Interviewer: A phenylalanine next to the target's C terminus meets both helices of our 72-residue minibinder. The target comes from an FH2 domain-containing protein of Heteroderinae.

Target sequence: MDHARCPYVEPKAPLPSYIKAALPNDVTAKIQQIQMDSNLNSEQKMERIDSIICDLPDTVIDQIPDPPRLAQLPAEVKQRVKQIERQHGKSFGTKFHEIMKYVDTLPDDTKSAAKGIFQ

Starting binder: QNDDDDDDEDNAIVAALLAALMMMRRLPILIYIEYGEDVEDVDEILERRFHSLFPFFAEFYRRERRRERRRQ

Predicted complex (target, then binder):
Amino acid sequence: MDHARCPYVEPKAPLPSYIKAALPNDVTAKIQQIQMDSNLNSEQKMERIDSIICDLPDTVIDQIPDPPRLAQLPAEVKQRVKQIERQHGKSFGTKFHEIMKYVDTLPDDTKSAAKGIFQ
Amino acid sequence: QNDDDDDDEDNAIVAALLAALMMMRRLPILIYIEYGEDVEDVDEILERRFHSLFPFFAEFYRRERRRERRRQ
Repeated sequence: MDHARCPYVEPKAPLPSYIKAALPNDVTAKIQQIQMDSNLNSEQKMERIDSIICDLPDTVIDQIPDPPRLAQLPAEVKQRVKQIERQHGKSFGTKFHEIMKYVDTLPDDTKSAAKGIFQ
Repeated sequence: QNDDDDDDEDNAIVAALLAALMMMRRLPILIYIEYGEDVEDVDEILERRFHSLFPFFAEFYRRERRRERRRQ
């Protein structure tokens, strides 16, 4: 009895189906392998998965749906945010400051369109 | 209020929307990592996260703008 198999160790739940639809199968498998790696803590897993996502081609990233509320932002604005987001080696705070600078350059018509989406 | 703060408020709203976009493009994957198998309604979690993140980003913009003005 003492040598019975250890209780089944469940992997983390699979990625949500709409994320799987956007990701190539080999990327999904790699993310799942990282998630199941008991040698990594949560921060290490997040860092590794973040690196994988930052390295994906734009053709793949563009298949991940925007949140419905934010999908109506002008395409050039969303493209600039994507460029800022995909920079390697920068903290979120640094990227936020780049967004602040970008917003300062926007025409009033563009700002009004964006505010209208929120309201 | 049509004072000088109107431009800052517009910019805060827009910056908060763009920061939310930046964060929320990753959130489905991050939610999966943090919560695992118990995530049944990702769209509801995303909506709650948007509503909690937006005021934070708008206030962050206002604080950073005030810091920049003090340095001038």

Designer: Every structure and binding effect here is computed, not measured.

Interviewer: Which direction does binding move with binder substitutions R25L, G36N and L46A? R25 forms salt bridges with target D66 and E85, loop residue G36 grazes target A13, and L46 has no steady partner.

Designer: Sharply downward in the prediction, with no reliable bound arrangement. Losing the bridges may matter, but no substitution is isolated.

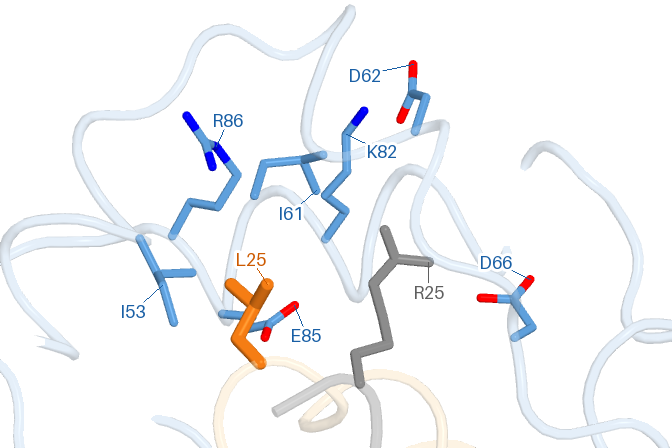
R25L overlaid on the earlier pose, with the old side chain gray, the new one orange, and target residues including D66 and E85 blue. Here and below, any dashes link polar atoms that lie close in one sampled model; the text goes by what most predictions agree on, which may be fewer bonds.

Interviewer: Tell me if P28D compromises binding. This first-helix proline brushes target P16 and Y18.

Designer: Yes, predicted binding falls severely, and no convincing complex forms. Aspartate's charge probably suits these nonpolar surroundings poorly.

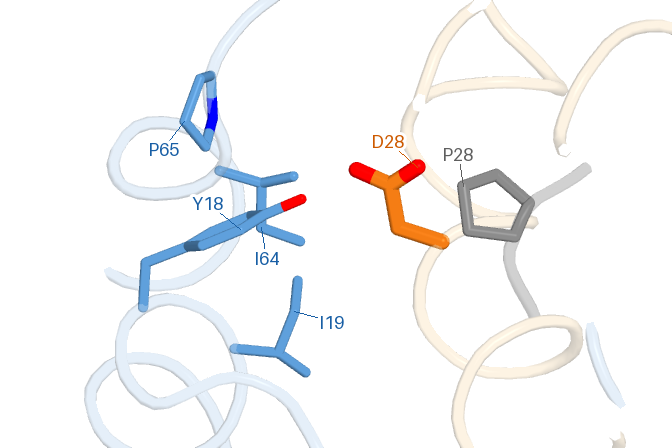
P28D near target Y18, I19, I64 and P65.

Interviewer: What verdict would you give L18Y, L46I and E47G? L18 nestles among target L73, V77, V81, I99 and Y102. On the second helix, L46 lacks steady contact and E47 pairs with target R69.

Designer: Very unfavourable for predicted binding, with no dependable pose. Tyrosine may crowd the pocket, while glycine removes a salt bridge and could loosen the helix.

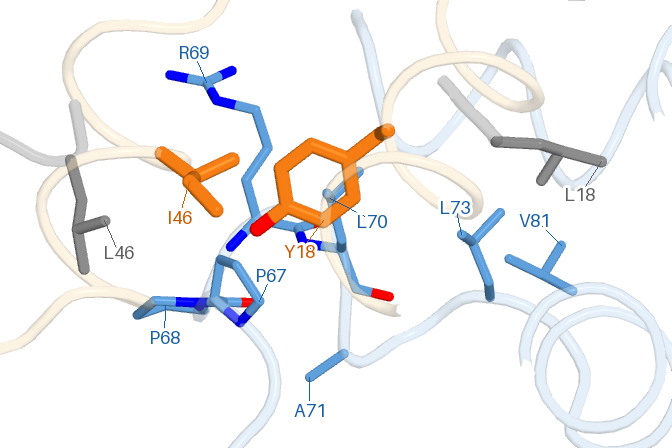
L18Y and L46I overlaid on the earlier pose near target P68, L73 and V81.

Interviewer: Do D10E, L17V and P28M weaken or strengthen the grip? Along the first helix, D10 bridges to target K115, L17 touches target L70, A114 and F118, and P28 makes only glancing contact.

Designer: They strengthen the predicted grip, making this mutant the running best. The pose shifts: E10 keeps the bridge, V17 retains only A114, and M28 reaches target I64 and P65. That hydrophobic packing may help, though credit cannot be separated.

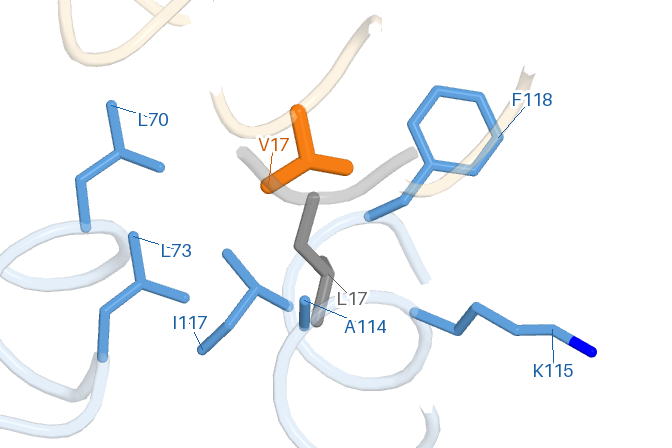
L17V beside target L70, A114 and F118.

Interviewer: Which way does binding go with I13Q, M24F and Y61I? I13 rests against target K115, M24 against target P67 and L70, and Y61 against target F96 and M100.

Designer: Steeply downward, as modelled, leaving the binder's placement uncertain. Rigid phenylalanine might not fit where methionine bends, and isoleucine offers less surface than tyrosine.

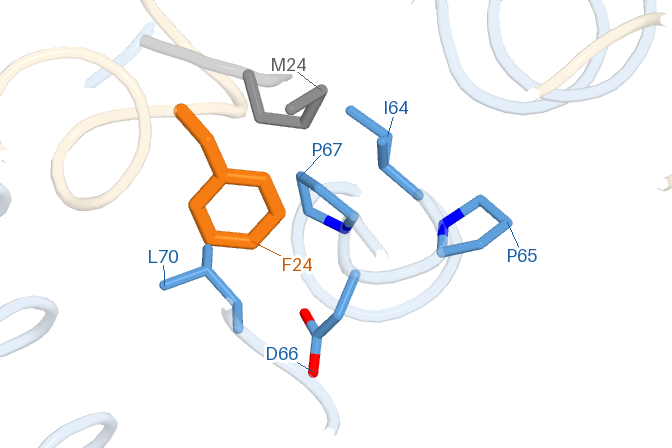
M24F near target P67 and L70.

Interviewer: Do M24Q, I29T and E37Q compromise binding? M24 meets target P67 and L70, I29 sits among target L23, I53 and I64, and loop residue E37 has no regular partner.

Designer: Yes, predicted binding suffers greatly, and no trustworthy pose emerges. Making two hydrophobic contact residues polar is a plausible cause.

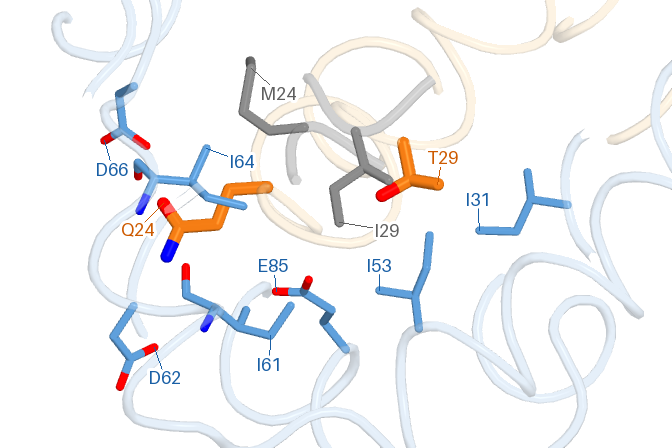
I29T and M24Q overlaid on the earlier pose near target I53, I64 and D66.

Interviewer: Your verdict on F54V? This second-helix phenylalanine lies against target F118.

Designer: Favourable; predicted binding rises, and V54 joins the running best. Valine still touches F118, which binder P55 now reaches too, while binder Y32 gains target L15. A smaller side chain may let its neighbours settle closer.

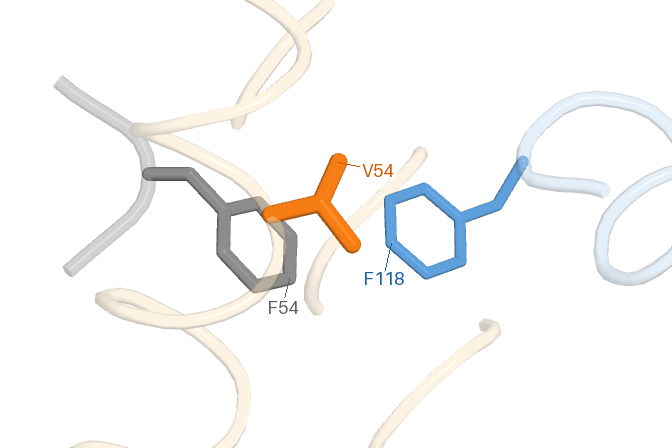
F54V beside target F118.

Interviewer: Do M23Q, E37D and F57M loosen or tighten the grip? M23 touches target F92, E37 skims target A13, P14 and L15, and F57 meets target F92 and F96.

Designer: Neither; the predicted grip is essentially unchanged, so the running best stays. Q23 and M57 keep their aromatic partners, and D37 bridges to target K20. Flexible side chains seem tolerated beside these rings.

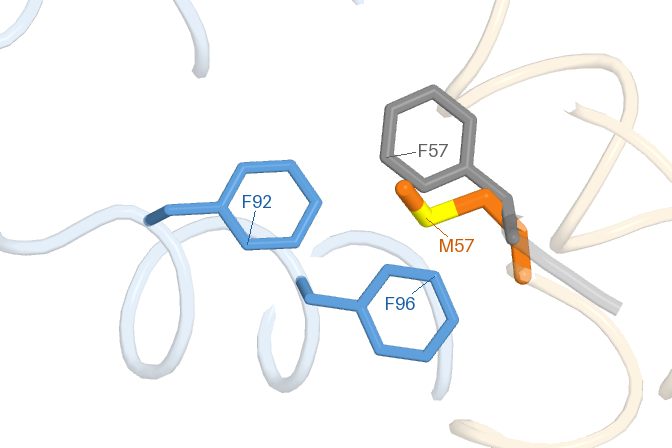
F57M beside target F92 and F96.

Interviewer: Where does binding move with I29L, G36I and F50Y? I29 contacts target L23, I53 and I64, G36 has no stable contact, and F50 meets target R69, L70 and F118.

Designer: Downward in the prediction. L29 and Y50 keep those partners and I36 finds none, so their contacts don't explain it. Elsewhere, binder Y32 loses target L15 and binder P55 loses target F118, perhaps reflecting an altered fit.

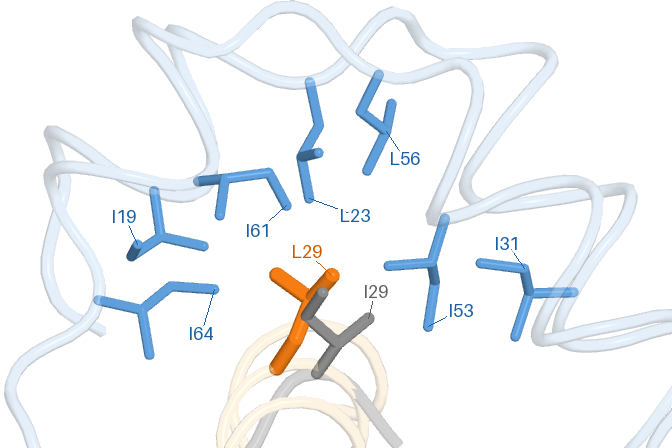
I29L among target L23, I53 and I64.

Interviewer: Tell me if D38G, V39A and V54H compromise binding. Loop residues D38 and V39 have no lasting contacts; V54 touches target F118.

Designer: Yes, heavily, by prediction, with no well-defined complex. Histidine may be too polar or bulky beside F118, or the loop may become too flexible.

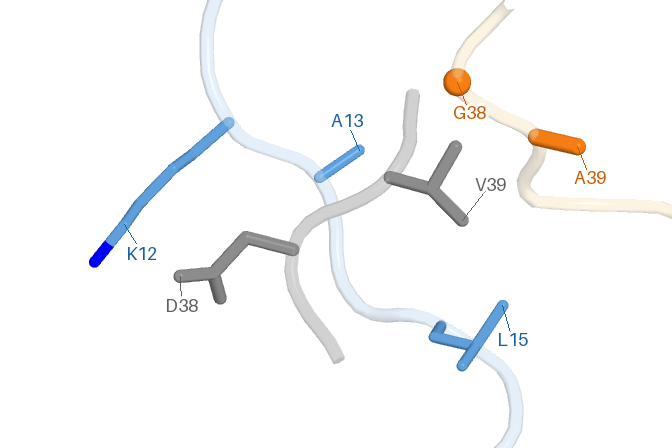
D38G and V39A overlaid on the earlier pose near target K12, A13 and L15.

Interviewer: How would you judge N11D, R26L and V54F? N11 touches target V103 and hydrogen-bonds to target K111. R26 bridges to target D50 and E85 beside I53 and K95, and V54 meets target F118.

Designer: Unfavourable; computed binding drops. D11 bridges to K111 but approaches negative target D104. L26 trades its bridges for packing against target I49 and D50. F54 still touches F118, but reverses an earlier gain, so any of the three could contribute.

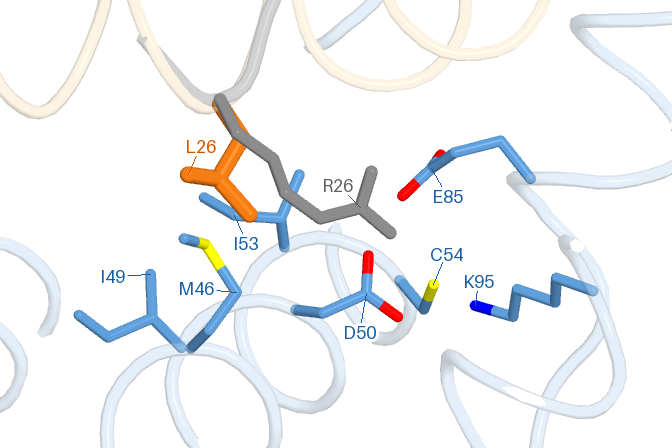
R26L near target I49, D50 and E85.

Interviewer: Do A19K, D43E and F57I weaken or strengthen the hold? A19 touches target F96, D43 grazes target P68, and F57 spans target F92 and F96.

Designer: They greatly weaken the predicted hold. K19 bridges to target E85 amid F92, F96 and I99, and E43 rests on P68, but binder I57 and M22 both lose F92. Burying lysine among hydrophobic residues may cost more than its bridge returns.

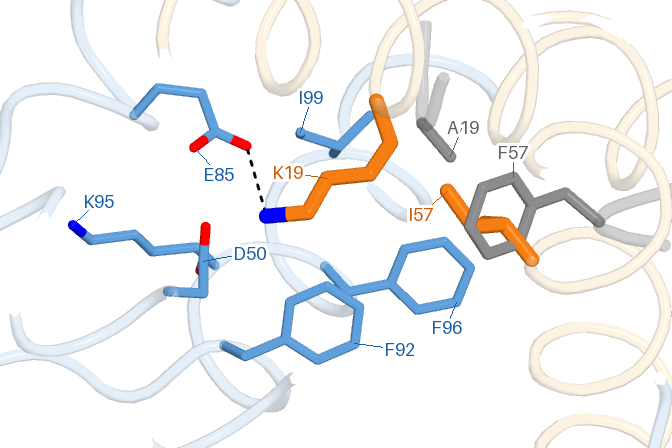
A19K and F57I near target E85, F92 and F96.

Interviewer: Which direction does binding take with I13Y, A19V and R25D? I13 meets target K115 and F118, A19 touches target F96, and R25 bridges to target D66 and E85.

Designer: Downward, as computed. Y13 keeps only K115, while V19 adds target F92 and I99. D25 touches target I61 and I64 but puts negative charge near E85, probably replacing attraction with repulsion.

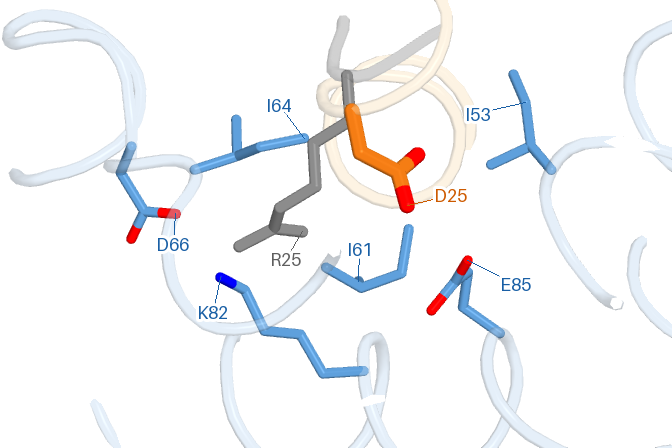
R25D near target I61, I64, D66 and E85.

Interviewer: Do M24E and R26N compromise binding? M24 lies against target P67 and L70. R26 bridges to target D50 and E85 and touches I53, with positive target K95 nearby.

Designer: They don't; predicted binding strengthens, and both enter the running best. E24 keeps P67, bridges to target R69 and hydrogen-bonds to L70's backbone. N26 keeps I53 and hydrogen-bonds to D50. The new polar anchor, relief from K95's repulsion, or both may be responsible.

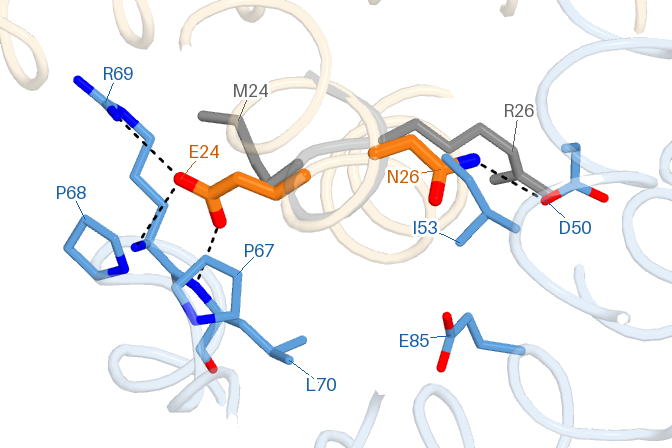
R26N and M24E near target D50, I53, R69 and L70.

Interviewer: What verdict do E40L and V54I get? Loop residue E40 has no consistent partner, and V54 touches target F118.

Designer: Neutral; predicted binding is flat, and neither is kept. L40 only brushes target K12, and I54 retains F118, suggesting that isoleucine also fits there. Elsewhere, binder E24 loses its bridge to target R69.

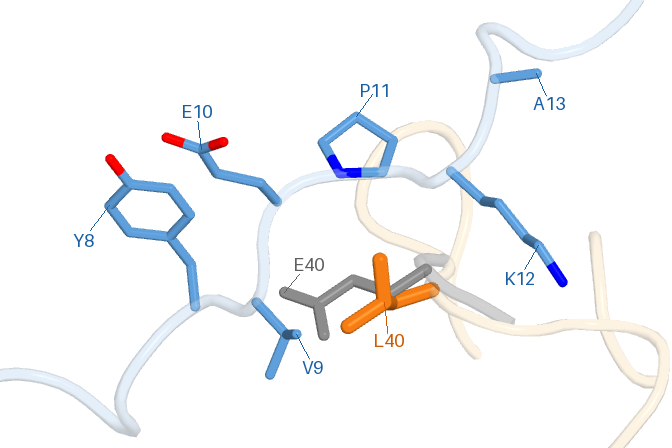
E40L near target P11, K12 and A13.

Interviewer: Does E40L with E47W weaken or strengthen the grip? E40 remains unengaged, while E47 both lies against and bridges to target R69.

Designer: Neither; the modelled grip is about the same, and the running best stands. L40 finds no steady partner. W47 leans on R69, where its ring may compensate for the lost bridge.

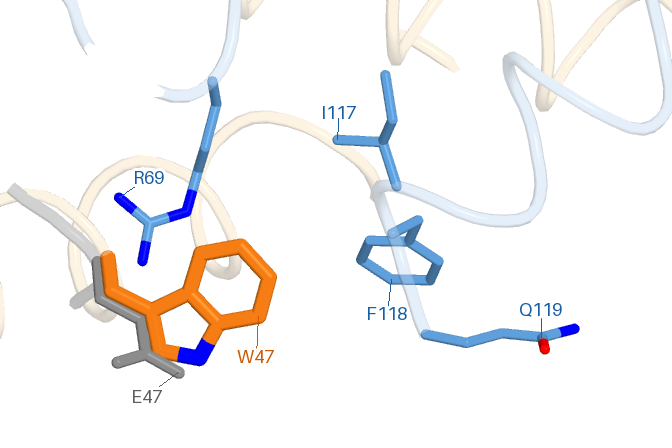
E47W near target R69 and F118.

Interviewer: Which way does binding move with E47D, H51R and F56R? On the second helix, E47 pairs with target R69, H51 touches target F118 and hydrogen-bonds to its backbone, and F56 covers target S42, E43 and M46.

Designer: Upward in the prediction, so this mutant becomes the running best. D47 and R51 preserve the same interactions, while R56 merely grazes S42. These contacts don't explain the gain.

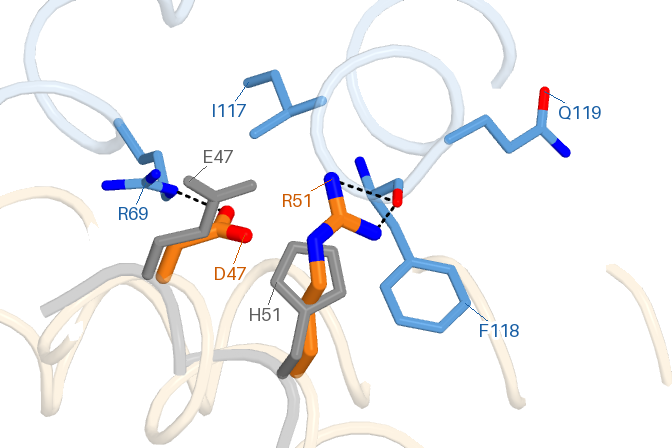
H51R and E47D near target R69, F118 and Q119.

Interviewer: Tell me if L21W, L46W and Y61I compromise binding. L21 meets target R69, L70, L73 and I117, L46 now touches target P68, and Y61 covers target F96 and M100.

Designer: Yes, predicted binding falls steeply. W21 exchanges R69 and I117 for target K78 and V81, W46 moves onto target P67, R69 and L70, and I61 loses F96. The large rings may distort the fit. Y61I appears in two poorly faring mutants, but never alone.

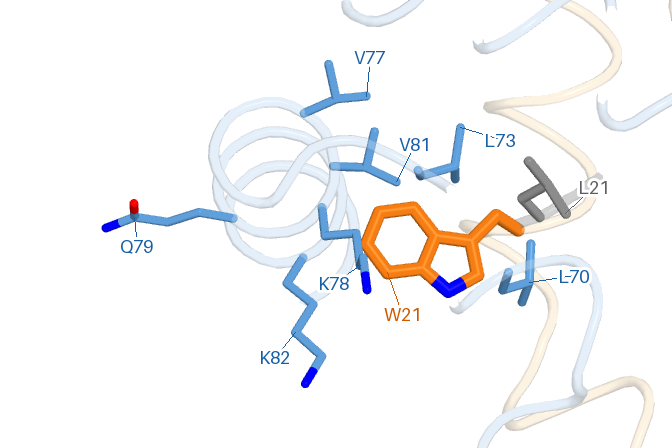
L21W among target L70, L73, K78 and V81.

Interviewer: Your verdict on L18R, G36A and D38E? L18 occupies the pocket of target L73, V77, V81, I99 and Y102. In the loop, G36 skims target A13 and P14, and D38 touches target A13.

Designer: Strongly unfavourable for predicted binding, with no credible pose. A charge in that hydrophobic pocket is the likeliest cause, though the loop substitutions could contribute.

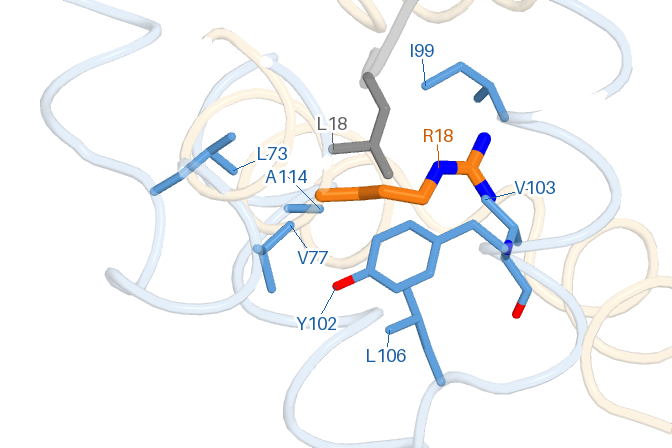
L18R overlaid on the earlier pose among target L73, V77, I99 and Y102.

Interviewer: Which design comes out best overall?

Designer: The one carrying D10E, L17V, M24E, R26N, P28M, E47D, H51R, F54V and F56R. It is predicted to bind far better than the start, with a confidently modelled interface.

Final binder: QNDDDDDDEENAIVAAVLAALMMERNLMILIYIEYGEDVEDVDEILDRRFRSLVPRFAEFYRRERRRERRRQ

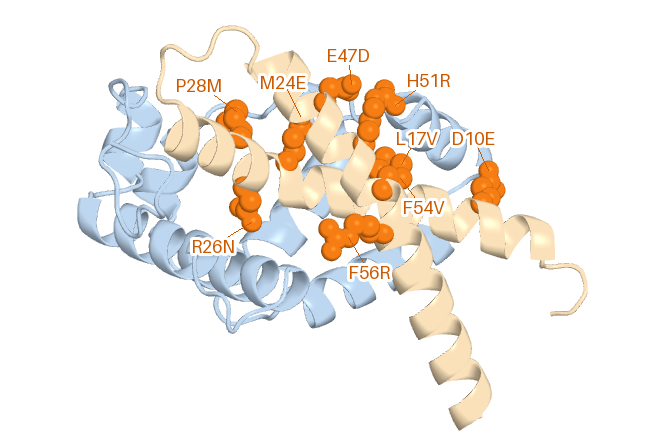
The final complex, with the target pale blue, the binder pale orange, and side chains differing from the start as orange spheres.

Interviewer: What does this target want from a binder?

Designer: The predictions favour a hydrophobic first-helix face: L18 in its pocket, L21 and M22 alongside, A19 against target F96, and M28 and I29 by target P67 and I64. On the second helix, F50 and a compact aliphatic residue at 54 meet target F118, while F57 and Y61 cover target F96.

Around that core, they favour matched polar partners: acids at binder 24 and 47 for target R69, an acid at 10 for target K115, arginine at 25 for target E85, and asparagine at 26 for target D50.

They disfavour aspartate at binder 28 and prefer valine to phenylalanine at 54, the only substitutions seen alone. Less certainly, they argue against positive charge at 18 or 19, large rings at 18 or 21, an acid at 25, and a polar side chain at 29.